# Nanobody mutations against a SiaC family protein

The target was a bacterial SiaC family regulatory phosphoprotein domain-containing protein.

Target sequence: MAFYLEKQKTVSTPYILVDEDKKYMKMEGRSFHENVAEFFREINDWLDGYLAPDFGSFTFDCELNYFNSSTAKLLLNMLMKMDKYASAEKKVTVNWITTESNEIIIECGEDFREEVNNLNFNLVINSEIPQH

Starting nanobody, numbered sequentially: EVQLVESGGGVVQPGGSLRLSCAASGSIFSIIAMAWYRQAPGKQRELVALIADDGSIESADSVKGRFTISRVNAKDTVYLQMNSLRPEDTALYYCYMFLEEGLQLVDYWGQGTLVTVSS

Backbone model:
């Protein structure tokens, strides 16, 4: 049975969707709980099993407004795991989604992109709607 | 550099009350979240309560109805009112703040304040 995980956001943890049938993971919102390792463990355990065989493709959409250092470390480790298995035949796409006003998250995305080699890492910077 | 100073720990009988406070000092642009975590001997550090900049609050199920977190933004201070204390609340309580400092998001931790609930 294909893996499926959906967690609603809390004050300190993001929304998460993992849908193996769609070869897709989404993370959005904010993440500043210190004990996020257990939250990420289930995802990482699944990734270890999913990425090792011939999975074909995988897409991760990451749209985080804020994240603390504990989350940053776990995200980087997750990205490096994806990068390890990525190739022309096992295409991994990461979309780092943010807005032009979120300079801190833009810079984090640029830094993470420099740490990976095989991933298709896209900075997706949306324009903000002008306010009167 | 930001420093967090905790106070209010001590020894209390079961059923008693304590109020912890934690003040941030230094150059702060904005505080996104303030929290209390605790660590009992031999256990992992756990969230007790958190209050975000939009006023939303998260608390551990084990303390709901007994502990109340609050913040005073003008003083960069977070409080934890602990009522109906139990022996299992005995732990080192850590102040945590997640804040914007320049163009960086930084977490800070206090040194911890000991709460002992003696039977």
């Amino acid at each position: 049975m294909a893996f499926y995980l959906e967690k609603q956001k809390t004050v300190s943890t993001p929304y998460i969707l993992v849908d193996e049938d769609k070869k897709y993971m989404k993370m959005e919102g904010r993440s500043f709980h210190e004990n996020v390792a257990e939250f990420f463990r289930e995802i990482n355990d699944w990734l270890d099993g999913y990425l090792a065989p011939d999975f074909g493709s995988f897409t991760f959409d990451c749209e985080l407004n804020y994240f603390n250092s504990s989350t940053a470390k776990l995200l980087l480790n997750m990205l490096m795991k994806m990068d390890k298995y990525a190739s022309a035949e096992k295409k991994v796409t990461v979309n780092w989604i943010t807005t032009e006003s979120n300079e801190i998250i833009i810079e984090c995305g640029e830094d993470f992109r420099e740490e990976v080699n095989n991933l298709n890492f896209n900075l997706v910077i949306n324009s903000e709607i002008p306010q009167h | 550099e930001v420093q967090l100073v905790e106070s209010g720990g001590g020894v209390v009988q079961p059923g008693g009350s304590l109020r912890l406070s934690c003040a941030a000092s230094g150059s702060i642009f904005s505080i996104i979240a303030m929290a209390w975590y605790r660590q009992a001997p031999g256990k992992q550090r756990e969230l007790v309560a958190l209050i975000a900049d939009d006023g939303s609050i998260e608390s551990a199920d084990s303390v709901k109805g007994r502990f109340t977190i609050s913040r005073v933004n003008a003083k960069d201070t977070v409080y934890l009112q602990m009522n109906s204390l139990r022996p299992e609340d005995t732990a080192l309580y850590y102040c945590y703040m997640f804040l914007e400092e320049g163009l960086q998001l930084v977490d800070y931790w206090g040194q911890g304040t000991l709460v002992t609930v003696s039977s």

All structures and effects described here were computed, with each modelled complex judged at its interface, and none was measured.

## CDR3 and its neighboring loops

The first candidate, F98L+D107Y, was predicted to lose much of the starting design's affinity. In CDR3, F98 had packed against target F32, Y66, F67 and N68, while D107 had hydrogen-bonded to target S69. The pair shrank a central hydrophobic side chain and put a bulky ring at a polar contact. No reliable pose emerged to show which mattered, and both were dropped.

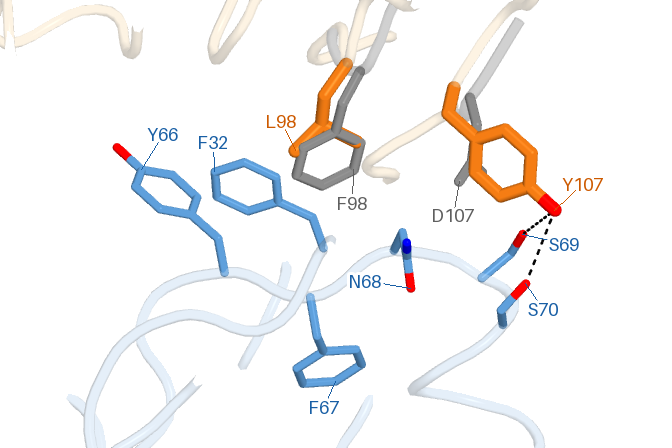
F98L+D107Y beside target F32, Y66, F67, N68 and S69, with old side chains gray, new ones orange and target residues blue. Each close-up shows one of several predicted models, with close polar atoms joined by dashes; some don't hold up in repeat predictions, and the text doesn't count them.

Carrying I32T+L103A, the nanobody was modelled as a weaker binder than the start. I32 in CDR1 had rested on target Y66, and L103 in CDR3 had grazed target E103 and I104. Both mutations removed hydrophobic surface, a plausible cost, but the pose was too uncertain to confirm this. Neither was kept.

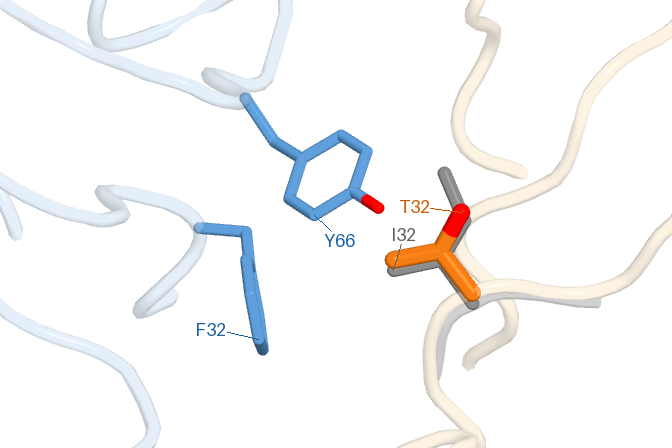
I32T with target F32 and Y66.

S56T+L105I shifted predicted binding sharply for the worse and was discarded. S56 in CDR2 had touched target V11 and hydrogen-bonded to R30, while L105 in CDR3 had lain against target Y66 and I104. Both replacements branch close to the backbone, which may have been awkward here, though there was no trustworthy pose to inspect.

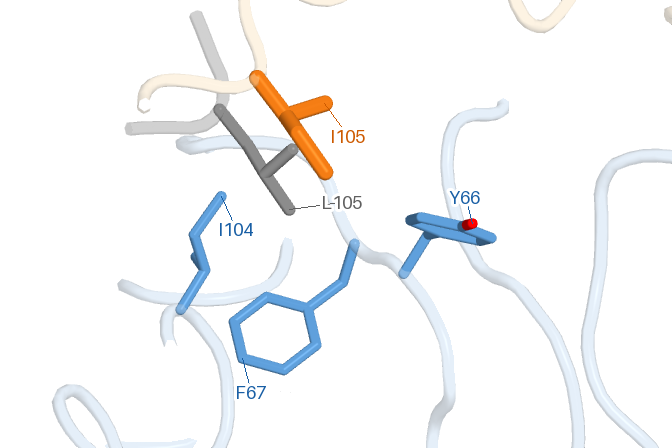
L105I with target Y66, F67 and I104.

Applied to the starting design, I57L+F98L favored computed binding, giving a new best design so far. Position 57 in CDR2 only brushed target V11 with either side chain. L98 kept target Y66 and N68 but gave up F32 and F67. Meanwhile, binder A52 settled against target R30 and F32, the backbone of binder D53 hydrogen-bonded to Y66, and binder D107 no longer sat near the like-charged target E34.

Some hydrogen bonds were lost elsewhere, so this looked like a favorable reseating, attributable to neither mutation alone. It also suggested that D107Y had been the trouble in the first candidate.

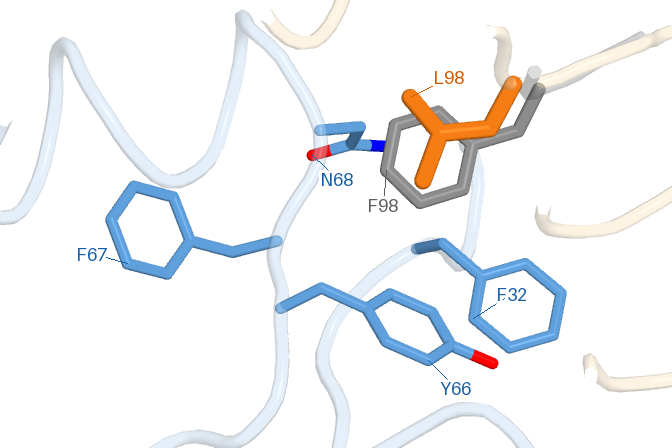
F98L with target F32, Y66, F67 and N68.

## CDR2 and CDR3 around target R30 and I104

Taken on its own, S56D appeared to disfavor predicted binding and was not kept. D56 preserved serine's contact with target V11 and added a salt bridge to R30. However, binder D53 lost its own bridge to R30, and binder A52 came away from R30 and F32. The new carboxylate may simply have competed for an arginine that already had partners.

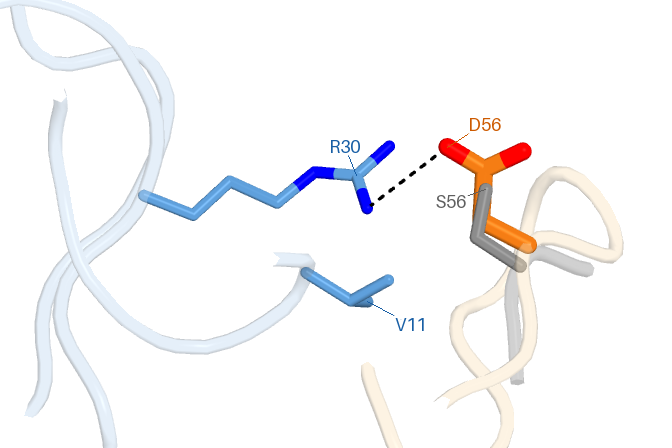
S56D with target V11 and R30.

The L103A+Q104Y variant was expected to lose a great deal of affinity and was set aside. Binder L103 had by now packed on target E103, whereas alanine only skimmed target I104 and E107. Binder Q104 had been marginal, and tyrosine found no stable partner. The A52 contacts and the D53 salt bridge also vanished, so the pair apparently surrendered packing without replacing it.

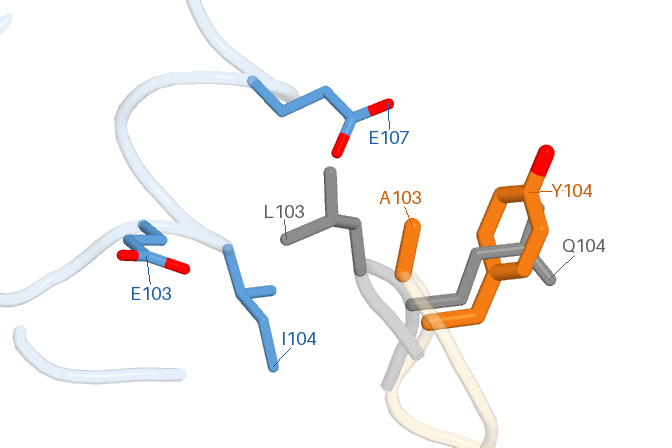
L103A+Q104Y with target E103, I104 and E107.

With Y96H+Q104Y, the nanobody was probably a much weaker binder than the best design so far, according to the prediction. Y96, at the base of CDR3, had hydrogen-bonded to target N68, which the shorter histidine did not hold. Y104 again found no lasting contact, and the same A52 and D53 interactions disappeared. Since both candidates shared Q104Y, Y96H could not be blamed alone. Both mutations were dropped.

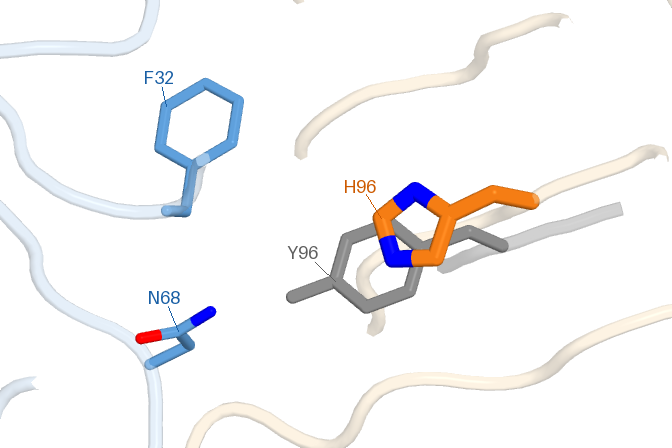
Y96H with target F32 and N68.

## CDR1 and CDR2 at target V11 and Y66

L57W+E58I, placed in the best design so far, shifted modelled binding very unfavorably and went no further. In CDR2, L57 had been at the fringe of target V11, and E58 had packed against it. Adding a large ring and removing a carboxylate may have suited this partly polar loop poorly, but no dependable pose was available to check.

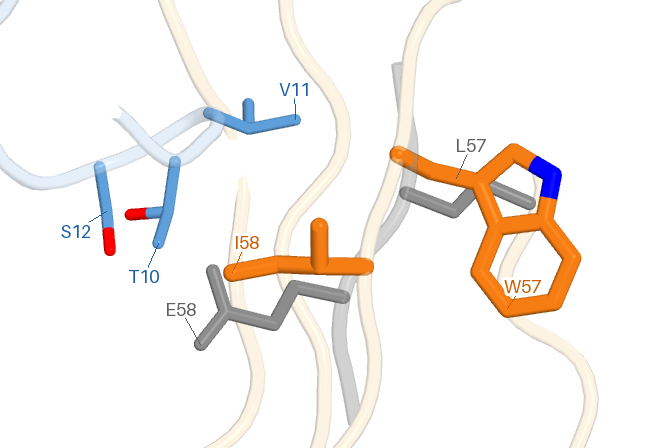
L57W+E58I with target T10, V11 and S12.

I32L favored predicted binding and was carried forward. Like isoleucine, leucine packed on target Y66, but its backbone also made a hydrogen bond to that residue. Moving the branch one carbon outward plausibly let CDR1 sit closer while staying hydrophobic. As a single mutation, it could take the credit.

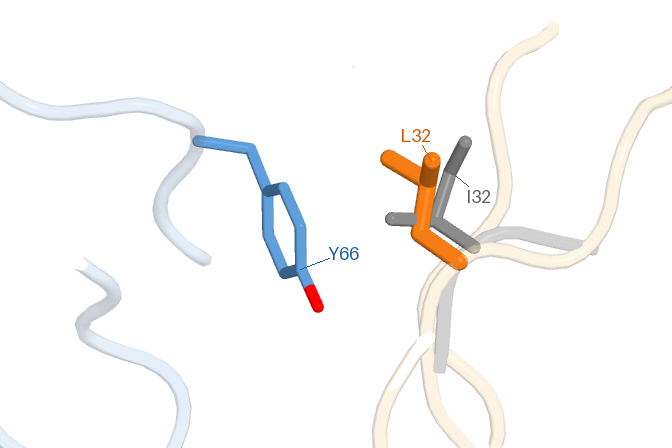
I32L with target Y66.

S56D+Q104R appeared roughly neutral for computed binding, so the best design so far stood. D56 again touched target V11 and formed a salt bridge with R30, while binder R104, like glutamine, hardly reached target I104. The extra ion pair brought no net benefit, perhaps because burying charge has a cost of its own.

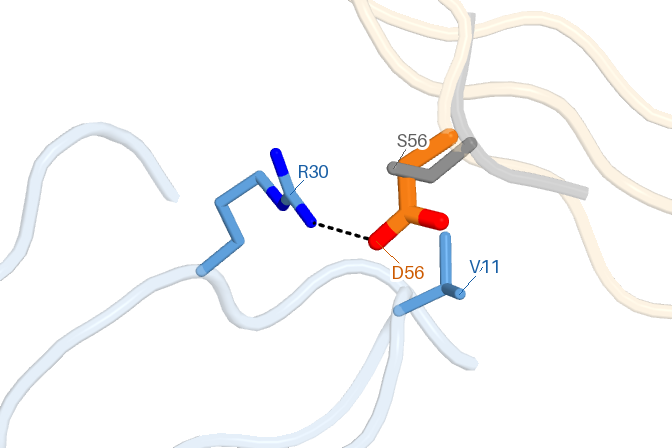
S56D with target V11 and R30.

The L32I+S56G variant was predicted to give up considerable affinity and was rejected. Back as isoleucine, binder position 32 lost both its packing and its hydrogen bond with target Y66, and merely grazed target F32. Glycine, lacking a side chain, retained little contact with target V11. Binder R45 also lost a salt bridge to target E34. This fitted a preference for L32, although a more flexible CDR2 could have contributed.

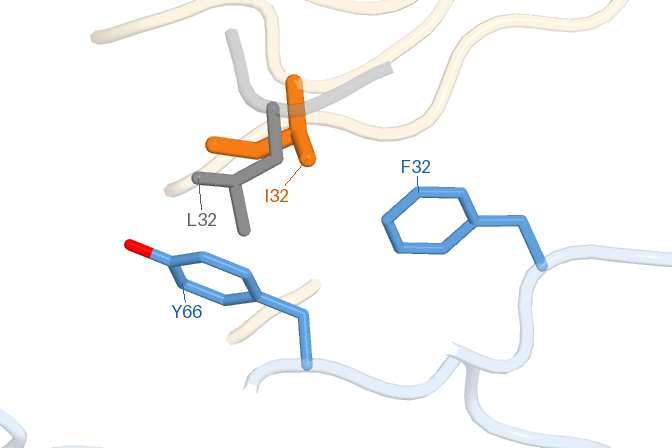
L32I with target F32 and Y66.

## CDR3 against the I104 helix

Carrying E100P, the design was modelled as a far weaker binder, so glutamate stayed. Both side chains packed on target I104, and the local contact did not explain the drop. The losses were in CDR2, where L50 left target V11 and S12 and A52 left R30. Proline restricts the backbone, so it may have reshaped CDR3 and tilted the whole nanobody.

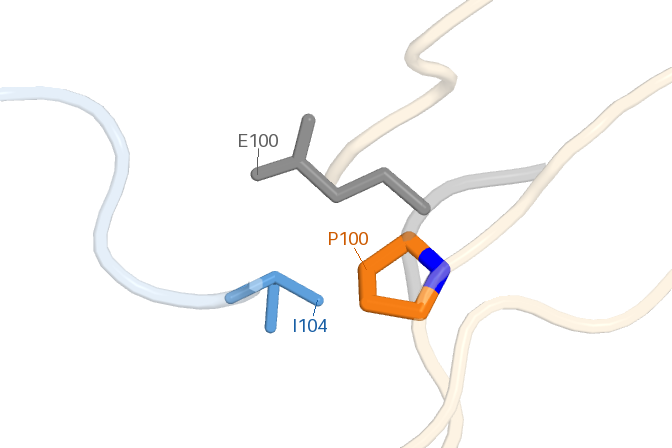
E100P with target I104.

## CDR2 between target R30 and Y66

D53E+D54N left predicted binding about where it was and was not adopted. E53 reproduced everything aspartate had done: the salt bridge to target R30, plus packing and two hydrogen bonds with target Y66. N54 traded a salt bridge to R30 for a hydrogen bond. The site seemed tolerant of changes in length and charge that preserved its polar pairings.

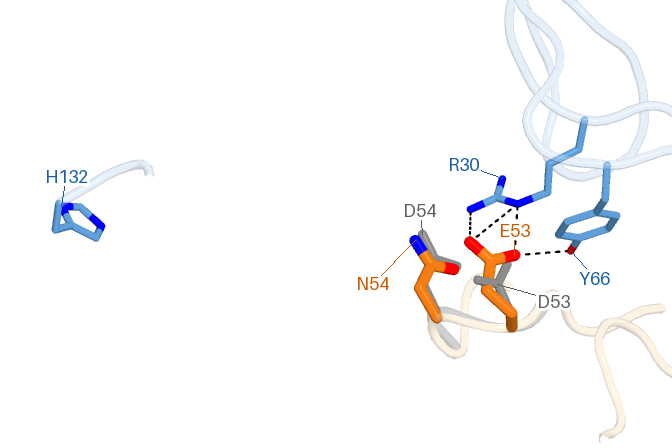
D53E+D54N with target R30 and Y66.

Applied to the best design so far, L50S+S56D favored modelled binding, and both mutations were kept. L50 had touched target V11, S12 and F32, while the smaller serine touched only F32. D56 held V11 and bridged to R30, as binder D53 again lost its bridge and binder A52 left F32. Binder E58 gained a hydrogen bond to the V11 backbone, and framework L47 packed on target H33.

Because S56D had not helped in earlier candidates, the room freed at position 50 may have let the loop settle better. L50S was never tested alone, so that remained an inference.

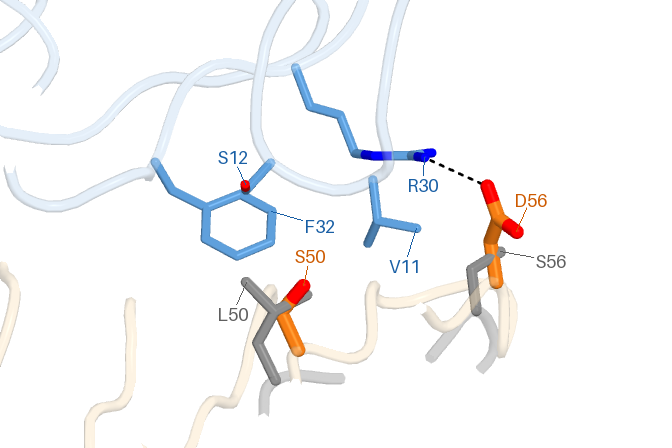
L50S+S56D with target V11, S12, R30 and F32.

Taken alone, D53F appeared to disfavor predicted binding strongly and was dropped. Phenylalanine kept the packing and backbone hydrogen bond with target Y66, but could not make aspartate's side-chain hydrogen bond. Since glutamate had preserved that bond in a neutral candidate, this position probably needed a polar acceptor more than a ring.

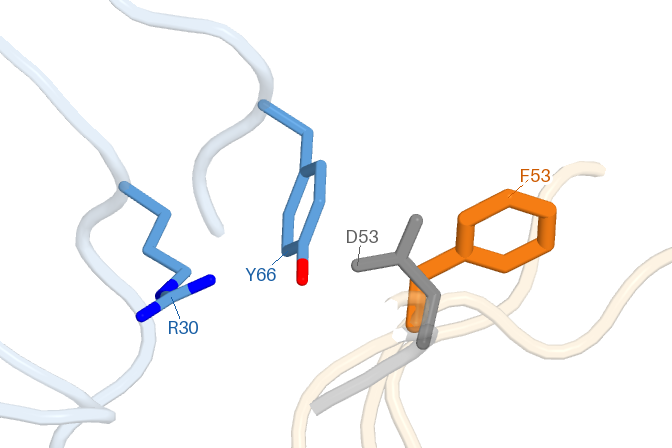
D53F with target R30 and Y66.

## The whole interface

The best design overall carried I32L+L50S+S56D+I57L+F98L. It was predicted to bind far better than the start, with a confidently modelled interface.

Final sequence: EVQLVESGGGVVQPGGSLRLSCAASGSIFSILAMAWYRQAPGKQRELVASIADDGDLESADSVKGRFTISRVNAKDTVYLQMNSLRPEDTALYYCYMLLEEGLQLVDYWGQGTLVTVSS

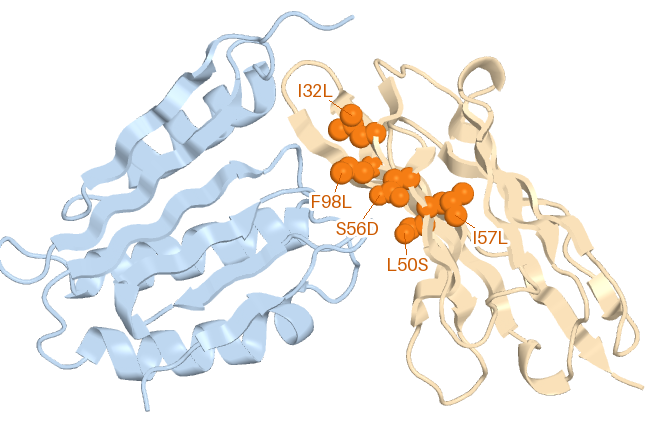
The final complex, with the target pale blue, the binder pale orange and side chains that differ from the start as orange spheres.

The predictions favored surrounding target Y66 with binder leucines at 32, 98 and 105, plus a hydrogen-bonding carboxylate at 53. Single mutations supported the choices at 32 and 53 most directly. Around target R30 and V11, they favored polar or acidic side chains at binder 54, 56 and 58, with D56 paying off only alongside the small S50.

The final model also used binder E100, L103 and L105 against target I104, binder D107 to hydrogen-bond with target S69, and framework Y37, R45, L47 and W109 against target H33 and E34.

The predictions argued against proline at binder 100 and phenylalanine at 53. With less certainty, since these came in pairs, they also disfavored new aromatics at 57, 104 or 107, and trimming the side chains at 32, 96 or 103.